# Fitting an antibody to ribosomal protein bS16

The site on bacterial small ribosomal subunit protein bS16 mixes aromatic rings, charged side chains and exposed backbone. A binder must cover the greasy patches while satisfying the polar groups it takes away from water. Every structure and binding verdict here comes from computation, not experiment.

Target sequence: MLVLKFAKIGKKNMPYFRLIAVDSHKDPWGTYLENLGNYNPRSKESTLNAEKIKFWISKGAKPSASVHNLLVTKGIITAKKVSVTNISKRHKVRLDEKAKKAA

Starting antibody Fv: VH: EVQLQQSGPELVRPGASMKISCKASGYTFTSFNLNWVKQSHGKNLEWIGLITPTFDRASYNQKFKGKATLTVDKSSSTAYMELLSLTSEDSAVYYCAREGFSSKSPGGFDYWGQGTTLTVSS VL: QAVVTQESALTTSPGETVTLTCRSSTGIKFLFPLINWVQEKPDHLFTGLIGGTKNRLPGVPARFSGSLIGDKAALTITGAQTEDEAIYFCALELLSPWVFGGGTKLTVL

Here is the predicted structure of the unmutated complex.
């Protein structure tokens, strides 16, 4: 499964991220496919290669939730942002269903 | 054991084309990118480009677009670089190098071929 | 275009600790590069030493370590040995292309 994800780089208490295309299979020899850019989560500065990113998305690569949201913020893709906590979404749906039934 | 075995030295005329091979063994060929590097006068290293064997996708240094073409044959675990319209400035040693790491930690050029010496003479 | 600068030559003695450095004209901190270190010995024998700035590659002796110190990358050899006499290149990934330094000739006397 192809994914676009952040790889941590930089100092221990001051992480920077590299955006990479990777095969998500757990291979101890590595599955890195391409460097797509860099991101500083503190400053929000980034350098992103939109052509490479769109190429991998066109090949079926799935951005992680945080990558997806960055790509939306930077205008590289047009979509709604997603929650980074999937359990919260499922829990909220169950609470809404219970509230409807109780009424 | 990871090995990258390159084709032997070549002496070619100006204007000719030639293809350098890099045969990989000791690892899963489609799991790693291969990079190509030029060394001029035994000193300067220049990155030519890389190829992602799974998708047959090449990315080039702008300086080498139109000069170099990178391909792979997955069935033989072999990468190729074709150099076109050769001049004396193309005389150099050329290397293939594996970009190795796990998905946890992107790594560097871990294994290198032995180099292929290209001499372009009139 | 980024220019990557290394010391042209360094001299050390067996058992000494020596540090090689690698700078980018645009600054390493603000470019977030991945840094590779490679060793060239006679007859064009290239061996990867360090990838991802600090990750020692397979089969590399423990005396080699990589780090990021301020705005430069560093390769440290703790307890240099005579067989460490070689040329050492750093390579910085600046999104594309990779940029190599000019190499540092290390002499071990």
């Amino acid at each position: 499964m192809l994914v676009l994800k952040f790889a941590k780089i930089g100092k221990k208490n001051m992480p920077y991220f590299r955006l990479i295309a990777v095969d998500s299979h757990k291979d101890p020899w590595g599955t890195y496919l391409e460097n797509l850019g860099n991101y500083n989560p503190r400053s929000k500065e980034s350098t992103l290669n939109a052509e490479k990113i769109k190429f991998w998305i066109s090949k079926g690569a799935k951005p992680s939730a945080s990558v997806h949201n960055l790509l939306v913020t930077k205008g590289i893709i047009t979509a709604k942002k997603v929650s980074v906590t999937n359990i919260s979404k499922r829990h909220k749906v169950r609470l809404d269903e219970k509230a409807k039934k109780a009424a | 054991e990871v090995q990258l075995q390159q084709s032997g030295p070549e002496l070619v005329r100006p204007g000719a084309s030639m293809k350098i091979s890099c045969k990989a063994s000791g690892y899963t060929f489609t799991s790693f990118n291969l990079n190509w590097v030029k060394q001029s006068h035994g000193k300067n290293l220049e990155w030519i480009g890389l190829i992602t064997p799974t998708f047959d996708r090449a990315s080039y240094n702008q300086k080498f677009k139109g000069k170099a073409t990178l391909t792979v044959d997955k069935s033989s675990s072999t990468a190729y670089m074709e150099l076109l319209s050769l001049t004396s400035e193309d005389s150099a040693v050329y290397y293939c190098a594996r970009e190795g790491f796990s998905s946890k930690s992107p790594g560097g050029f871990d294994y290198w071929g032995q180099g292929t010496t290209l001499t372009v003479s009139s | 275009q980024a220019v990557v600068t290394q010391e042209s030559a360094l001299t050390t003695s067996p058992g000494e600790t020596v540090t090689l450095t690698c700078r980018s004209s645009t600054g390493i901190k603000f470019l977030f590069p991945l840094i590779n270190w490679v060793q060239e010995k006679p007859d064009h024998l290239f061996t990867g030493l360090i990838g991802g700035t600090k990750n020692r590659l397979p089969g590399v002796p423990a005396r080699f370590s990589g780090s990021l110190i301020g705005d430069k990358a560093a390769l440290t050899i703790t307890g240099a040995q005579t067989e460490d006499e070689a040329i050492y290149f750093c390579a910085l990934e600046l999104l594309s292309p990779w940029v190599f330094g000019g190499g540092t000739k290390l002499t071990v006397l």

Numbering is sequential along each chain, and binder residues are marked VH or VL. Each design is built on and compared with the reference, the best design so far.

## Proline in place of VL Glu93

Is this CDR-L3 mutation a gain, a loss or neutral for binding?

Prediction: A loss. The glutamate forms a salt bridge with target Arg18 and a hydrogen bond with target Asn35. Proline's side chain can make neither, which may explain why the design has no reliable pose.

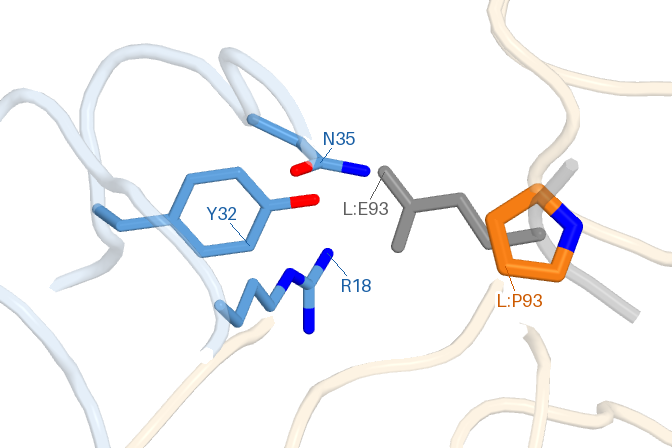
Proline (orange) in place of VL Glu93 (gray), with target Arg18, Tyr32 and Asn35 (blue). Throughout, dashed lines are the polar contacts of just the one model drawn; the text follows the consensus of the predictions, so the two can differ.

## Glycine in place of VH Phe55

Does this CDR-H2 mutation improve binding?

Prediction: No, it makes binding worse. The ring rests against target Leu2 and Trp56. Glycine presumably leaves that hydrophobic patch uncovered, though the new pose is uncertain.

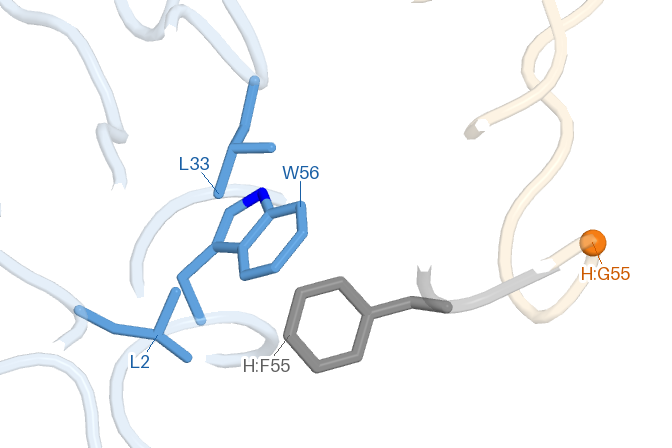
Glycine in place of VH Phe55, overlaid on the earlier pose, with target Leu2, Leu33 and Trp56.

## Asparagine in place of VL Leu31

Is binding enhanced by this CDR-L1 mutation?

Prediction: Yes, enhanced. Leucine only grazes target Asn38, whereas asparagine lies against target Tyr16. VL Phe30 also reaches that tyrosine and VL Phe32 meets target Thr47, suggesting a better-seated loop. This becomes the reference.

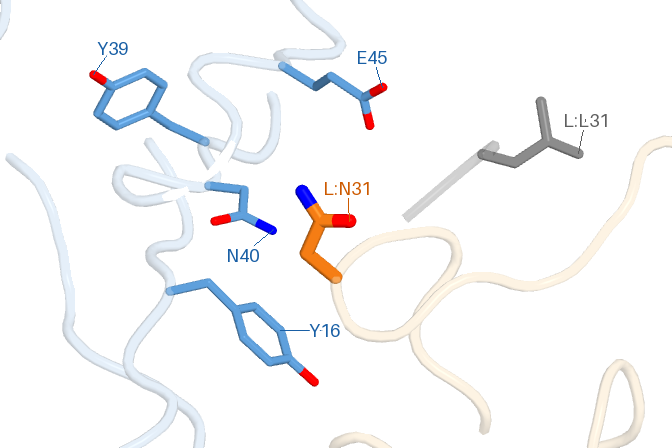
Asparagine in place of VL Leu31, the old binder overlaid on the new pose, with target Tyr16 and Tyr39.

## Glycine in place of VH Ser105

Would you say this CDR-H3 variant binds more tightly or more loosely than the reference?

Prediction: More loosely. Neither residue holds a target contact. Elsewhere, VL Asn31 gains a hydrogen bond to target Ile9's backbone, but VL packing against target Thr47 and Asn35 diminishes, so the cost may be indirect.

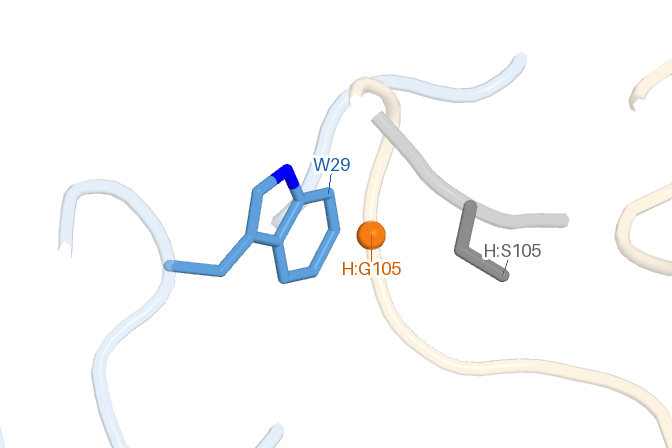
Glycine in place of VH Ser105, with target Trp29.

## Arginine in place of VH Ser31, tyrosines in place of VH Pro106 and VL Leu94

Would these mutations make binding weaker or stronger?

Prediction: Probably neither; roughly equal. In CDR-H1, arginine turns a marginal contact into a salt bridge with target Asp27. VH Tyr106 meets target Ile9, while VL Tyr94 finds no steady partner. Lost packing against target Thr47 and Asn35 may offset the gains. The reference stands.

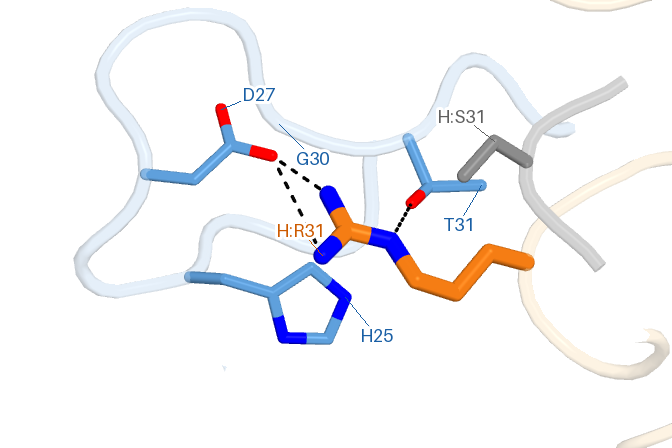
Arginine in place of VH Ser31, with target His25, Asp27 and Thr31.

## Arginine in place of VH Ser31, glycine in place of VH Phe101

Is this pair a gain, a loss or neutral?

Prediction: A gain. Arginine again pairs with target Asp27, while glycine gives up the ring's contact with target Tyr32. The added charge, a roomier CDR-H3 or both could be responsible. Both mutations carry forward.

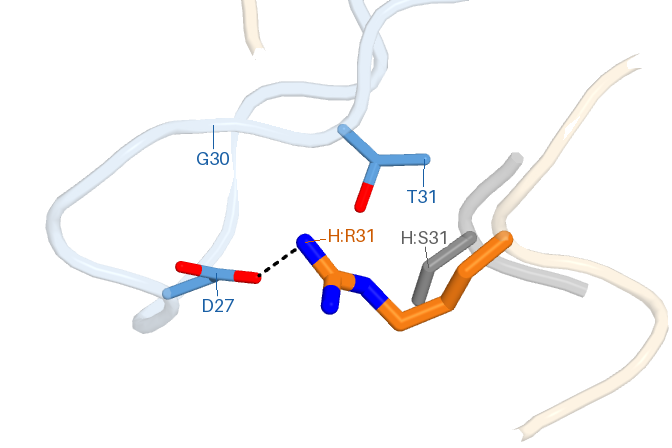
Arginine in place of VH Ser31, with target Asp27, Gly30 and Thr31.

## Valine in place of VH Phe55, glycine in place of VL Phe32, tyrosine in place of VL Leu94

Does this combination improve binding?

Prediction: Yes. The pose shifts, and valine meets target Phe55, Trp56 and Lys59. VL Gly32 trades ring packing against target Tyr16 and Asn38 for a backbone hydrogen bond to target Arg18, while VL Tyr94 makes no lasting contact. VH Gly101 now pairs backbone to backbone with target Tyr32. Smaller side chains may permit this fit, but no mutation earns sole credit. All three join the reference.

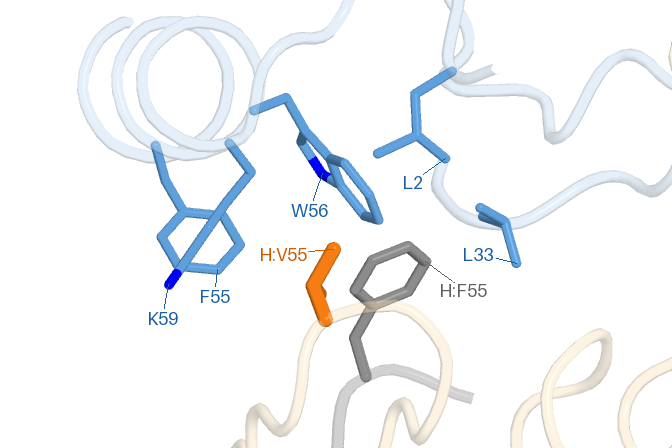
Valine in place of VH Phe55, with target Phe55, Trp56 and Lys59.

## Arginine in place of VH Ser103

Is binding enhanced by this CDR-H3 mutation?

Prediction: No, greatly diminished. Serine nestles against target Lys5 and hydrogen-bonds to target Trp29's backbone through both its backbone and its hydroxyl. Arginine yields no dependable pose, plausibly because it adds bulk and positive charge beside a lysine.

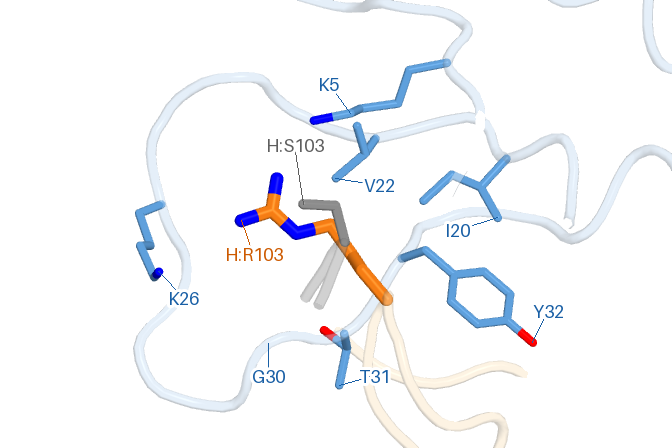
Arginine in place of VH Ser103, with target Lys5, Ile20 and Val22.

## Glycine in place of VH Ser105, on the current reference

Would you now expect tighter or looser binding?

Prediction: Looser again. Serine has no steady partner, glycine merely brushes target Tyr32, and VH Thr54 gains contact with target Leu33. These contacts do not explain the loss; perhaps glycine makes the loop too flexible.

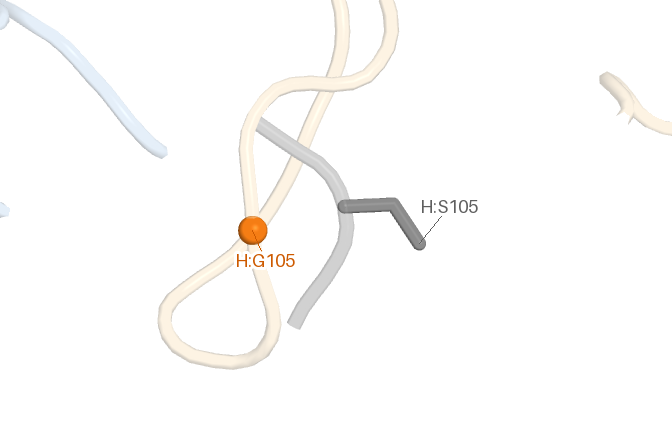
Glycine in place of VH Ser105, with no target residue near enough to draw.

## Serine in place of VH Arg57, arginine in place of VH Ser103

Would this pair make binding weaker or stronger?

Prediction: Much weaker, most likely. The mutations remove a salt bridge to target Glu34 and the hydroxyl that bonds to target Trp29, and no trustworthy pose emerges. VH Arg103 is already very damaging alone, so the effect of VH Ser57 is unclear.

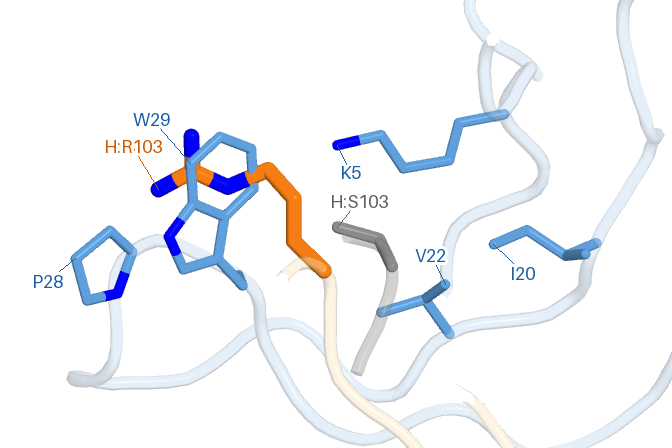
Arginine in place of VH Ser103, overlaid on the earlier pose, with target Lys5 and Trp29.

## Leucine in place of VH Val55, glycine in place of VL Phe30

Is this design a gain, a loss or neutral?

Prediction: A large loss. In the reference, valine sits against target Phe55, Trp56 and Lys59, and the VL ring covers target Gly10 and Tyr16. The variant cannot be placed reliably. Leucine may fit poorly, the ring may be missed, or both.

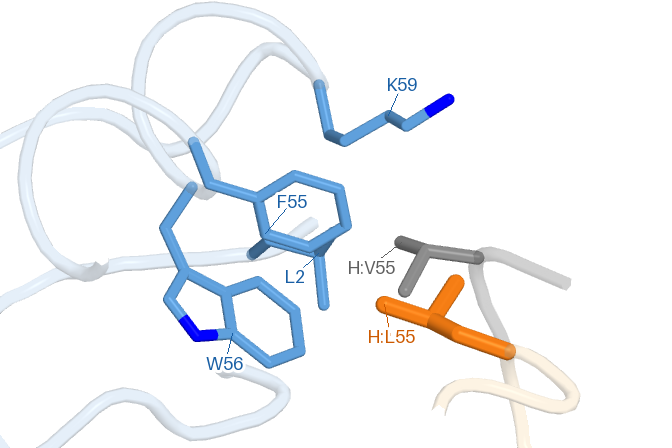
Leucine in place of VH Val55, with target Phe55, Trp56 and Lys59.

## Lysine in place of VH Arg57

Does this CDR-H2 mutation improve binding?

Prediction: No, it is roughly neutral. Lysine keeps the contact with target Phe55 but loses the salt bridge to target Glu34, while VH Thr54 picks up target Leu33. That bridge thus seems dispensable here. The reference keeps arginine.

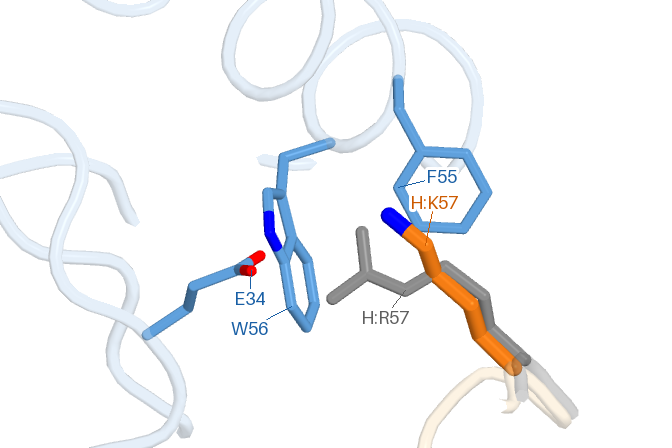
Lysine in place of VH Arg57, with target Glu34, Phe55 and Trp56.

## Threonine in place of VH Lys104

Is binding enhanced by this CDR-H3 mutation?

Prediction: No, sharply diminished. Lysine lies against target Trp29, whereas threonine only skims target Lys8 and Ile9. The pose shifts and, despite some new contacts, VH Gly101 loses its backbone bond to target Tyr32. Lysine's long chain may help anchor the loop.

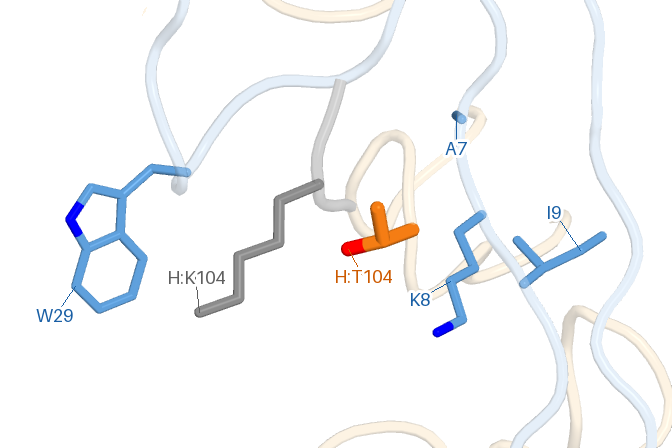
Threonine in place of VH Lys104, with target Lys8, Ile9 and Trp29.

## Aspartate in place of VH Gly101

Could you tell me whether this design binds more tightly or more loosely?

Prediction: Far more loosely. The backbone bond to target Tyr32 disappears, and the new carboxylate sits near target Asp27. Repulsion between like charges probably contributes.

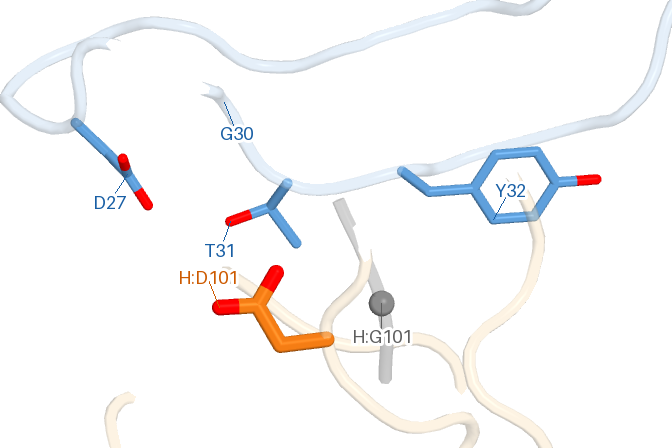
Aspartate in place of VH Gly101, with target Asp27 and Tyr32.

## Tyrosine in place of VH Pro106

Would this CDR-H3 mutation alone make binding weaker or stronger?

Prediction: Stronger, most likely. Both residues contact target Tyr32, but an aromatic ring may offer it a broader surface. VH Thr54 gains target Leu33, while VL Phe30 leaves target Tyr16 and VL Glu93 loses its hydrogen bond to target Asn35. The mutation is kept.

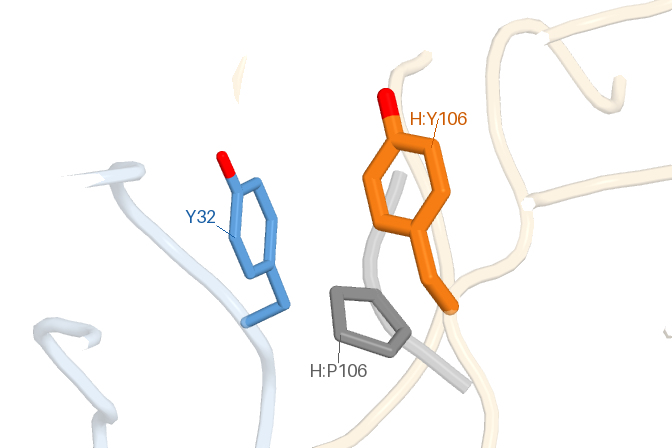
Tyrosine in place of VH Pro106, with target Tyr32.

## What this target wants

This last design is the best overall, predicted to bind far better than the start. It carries VH Arg31, Val55, Gly101 and Tyr106, with VL Asn31, Gly32 and Tyr94.

Final sequence: VH: EVQLQQSGPELVRPGASMKISCKASGYTFTRFNLNWVKQSHGKNLEWIGLITPTVDRASYNQKFKGKATLTVDKSSSTAYMELLSLTSEDSAVYYCAREGGSSKSYGGFDYWGQGTTLTVSS VL: QAVVTQESALTTSPGETVTLTCRSSTGIKFNGPLINWVQEKPDHLFTGLIGGTKNRLPGVPARFSGSLIGDKAALTITGAQTEDEAIYFCALEYLSPWVFGGGTKLTVL

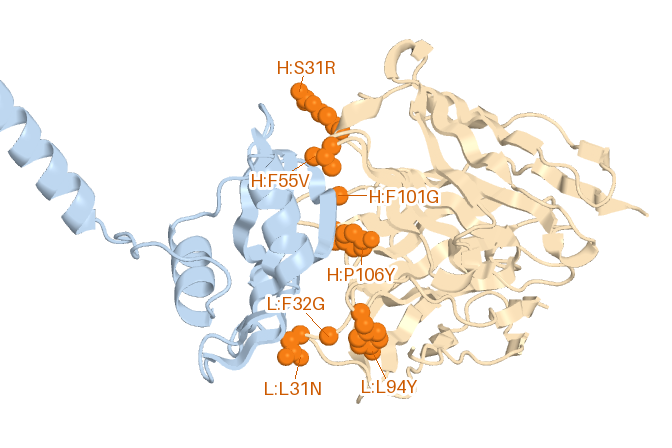
The final complex, with the target pale blue, the binder pale orange and side chains that differ from the start as orange spheres.

The predictions favor a CDR-H3 that pairs with the backbone of target Trp29 and Tyr32. That means small residues at VH 101 and 103, a long lysine at 104, serine at 105 and an aromatic ring at 106. In CDR-H2, they favor a compact hydrophobic residue at VH 55 against the target helix, with arginine or lysine at VH 57. VH Arg31 ends up hydrogen-bonded to target His25.

In VL, the favored design sets Phe30 against target Gly10 and Lys11, puts Asn31 on target Tyr16, and offers the backbone of Gly32 and Pro33 to target Arg18. VL Leu34 and Leu95 add nonpolar cover around target Asn35.

The predictions argue against negative charge at VH 101, bulky positive charge at VH 103, threonine at VH 104, glycine at VH 55 or 105, and proline at VL 93.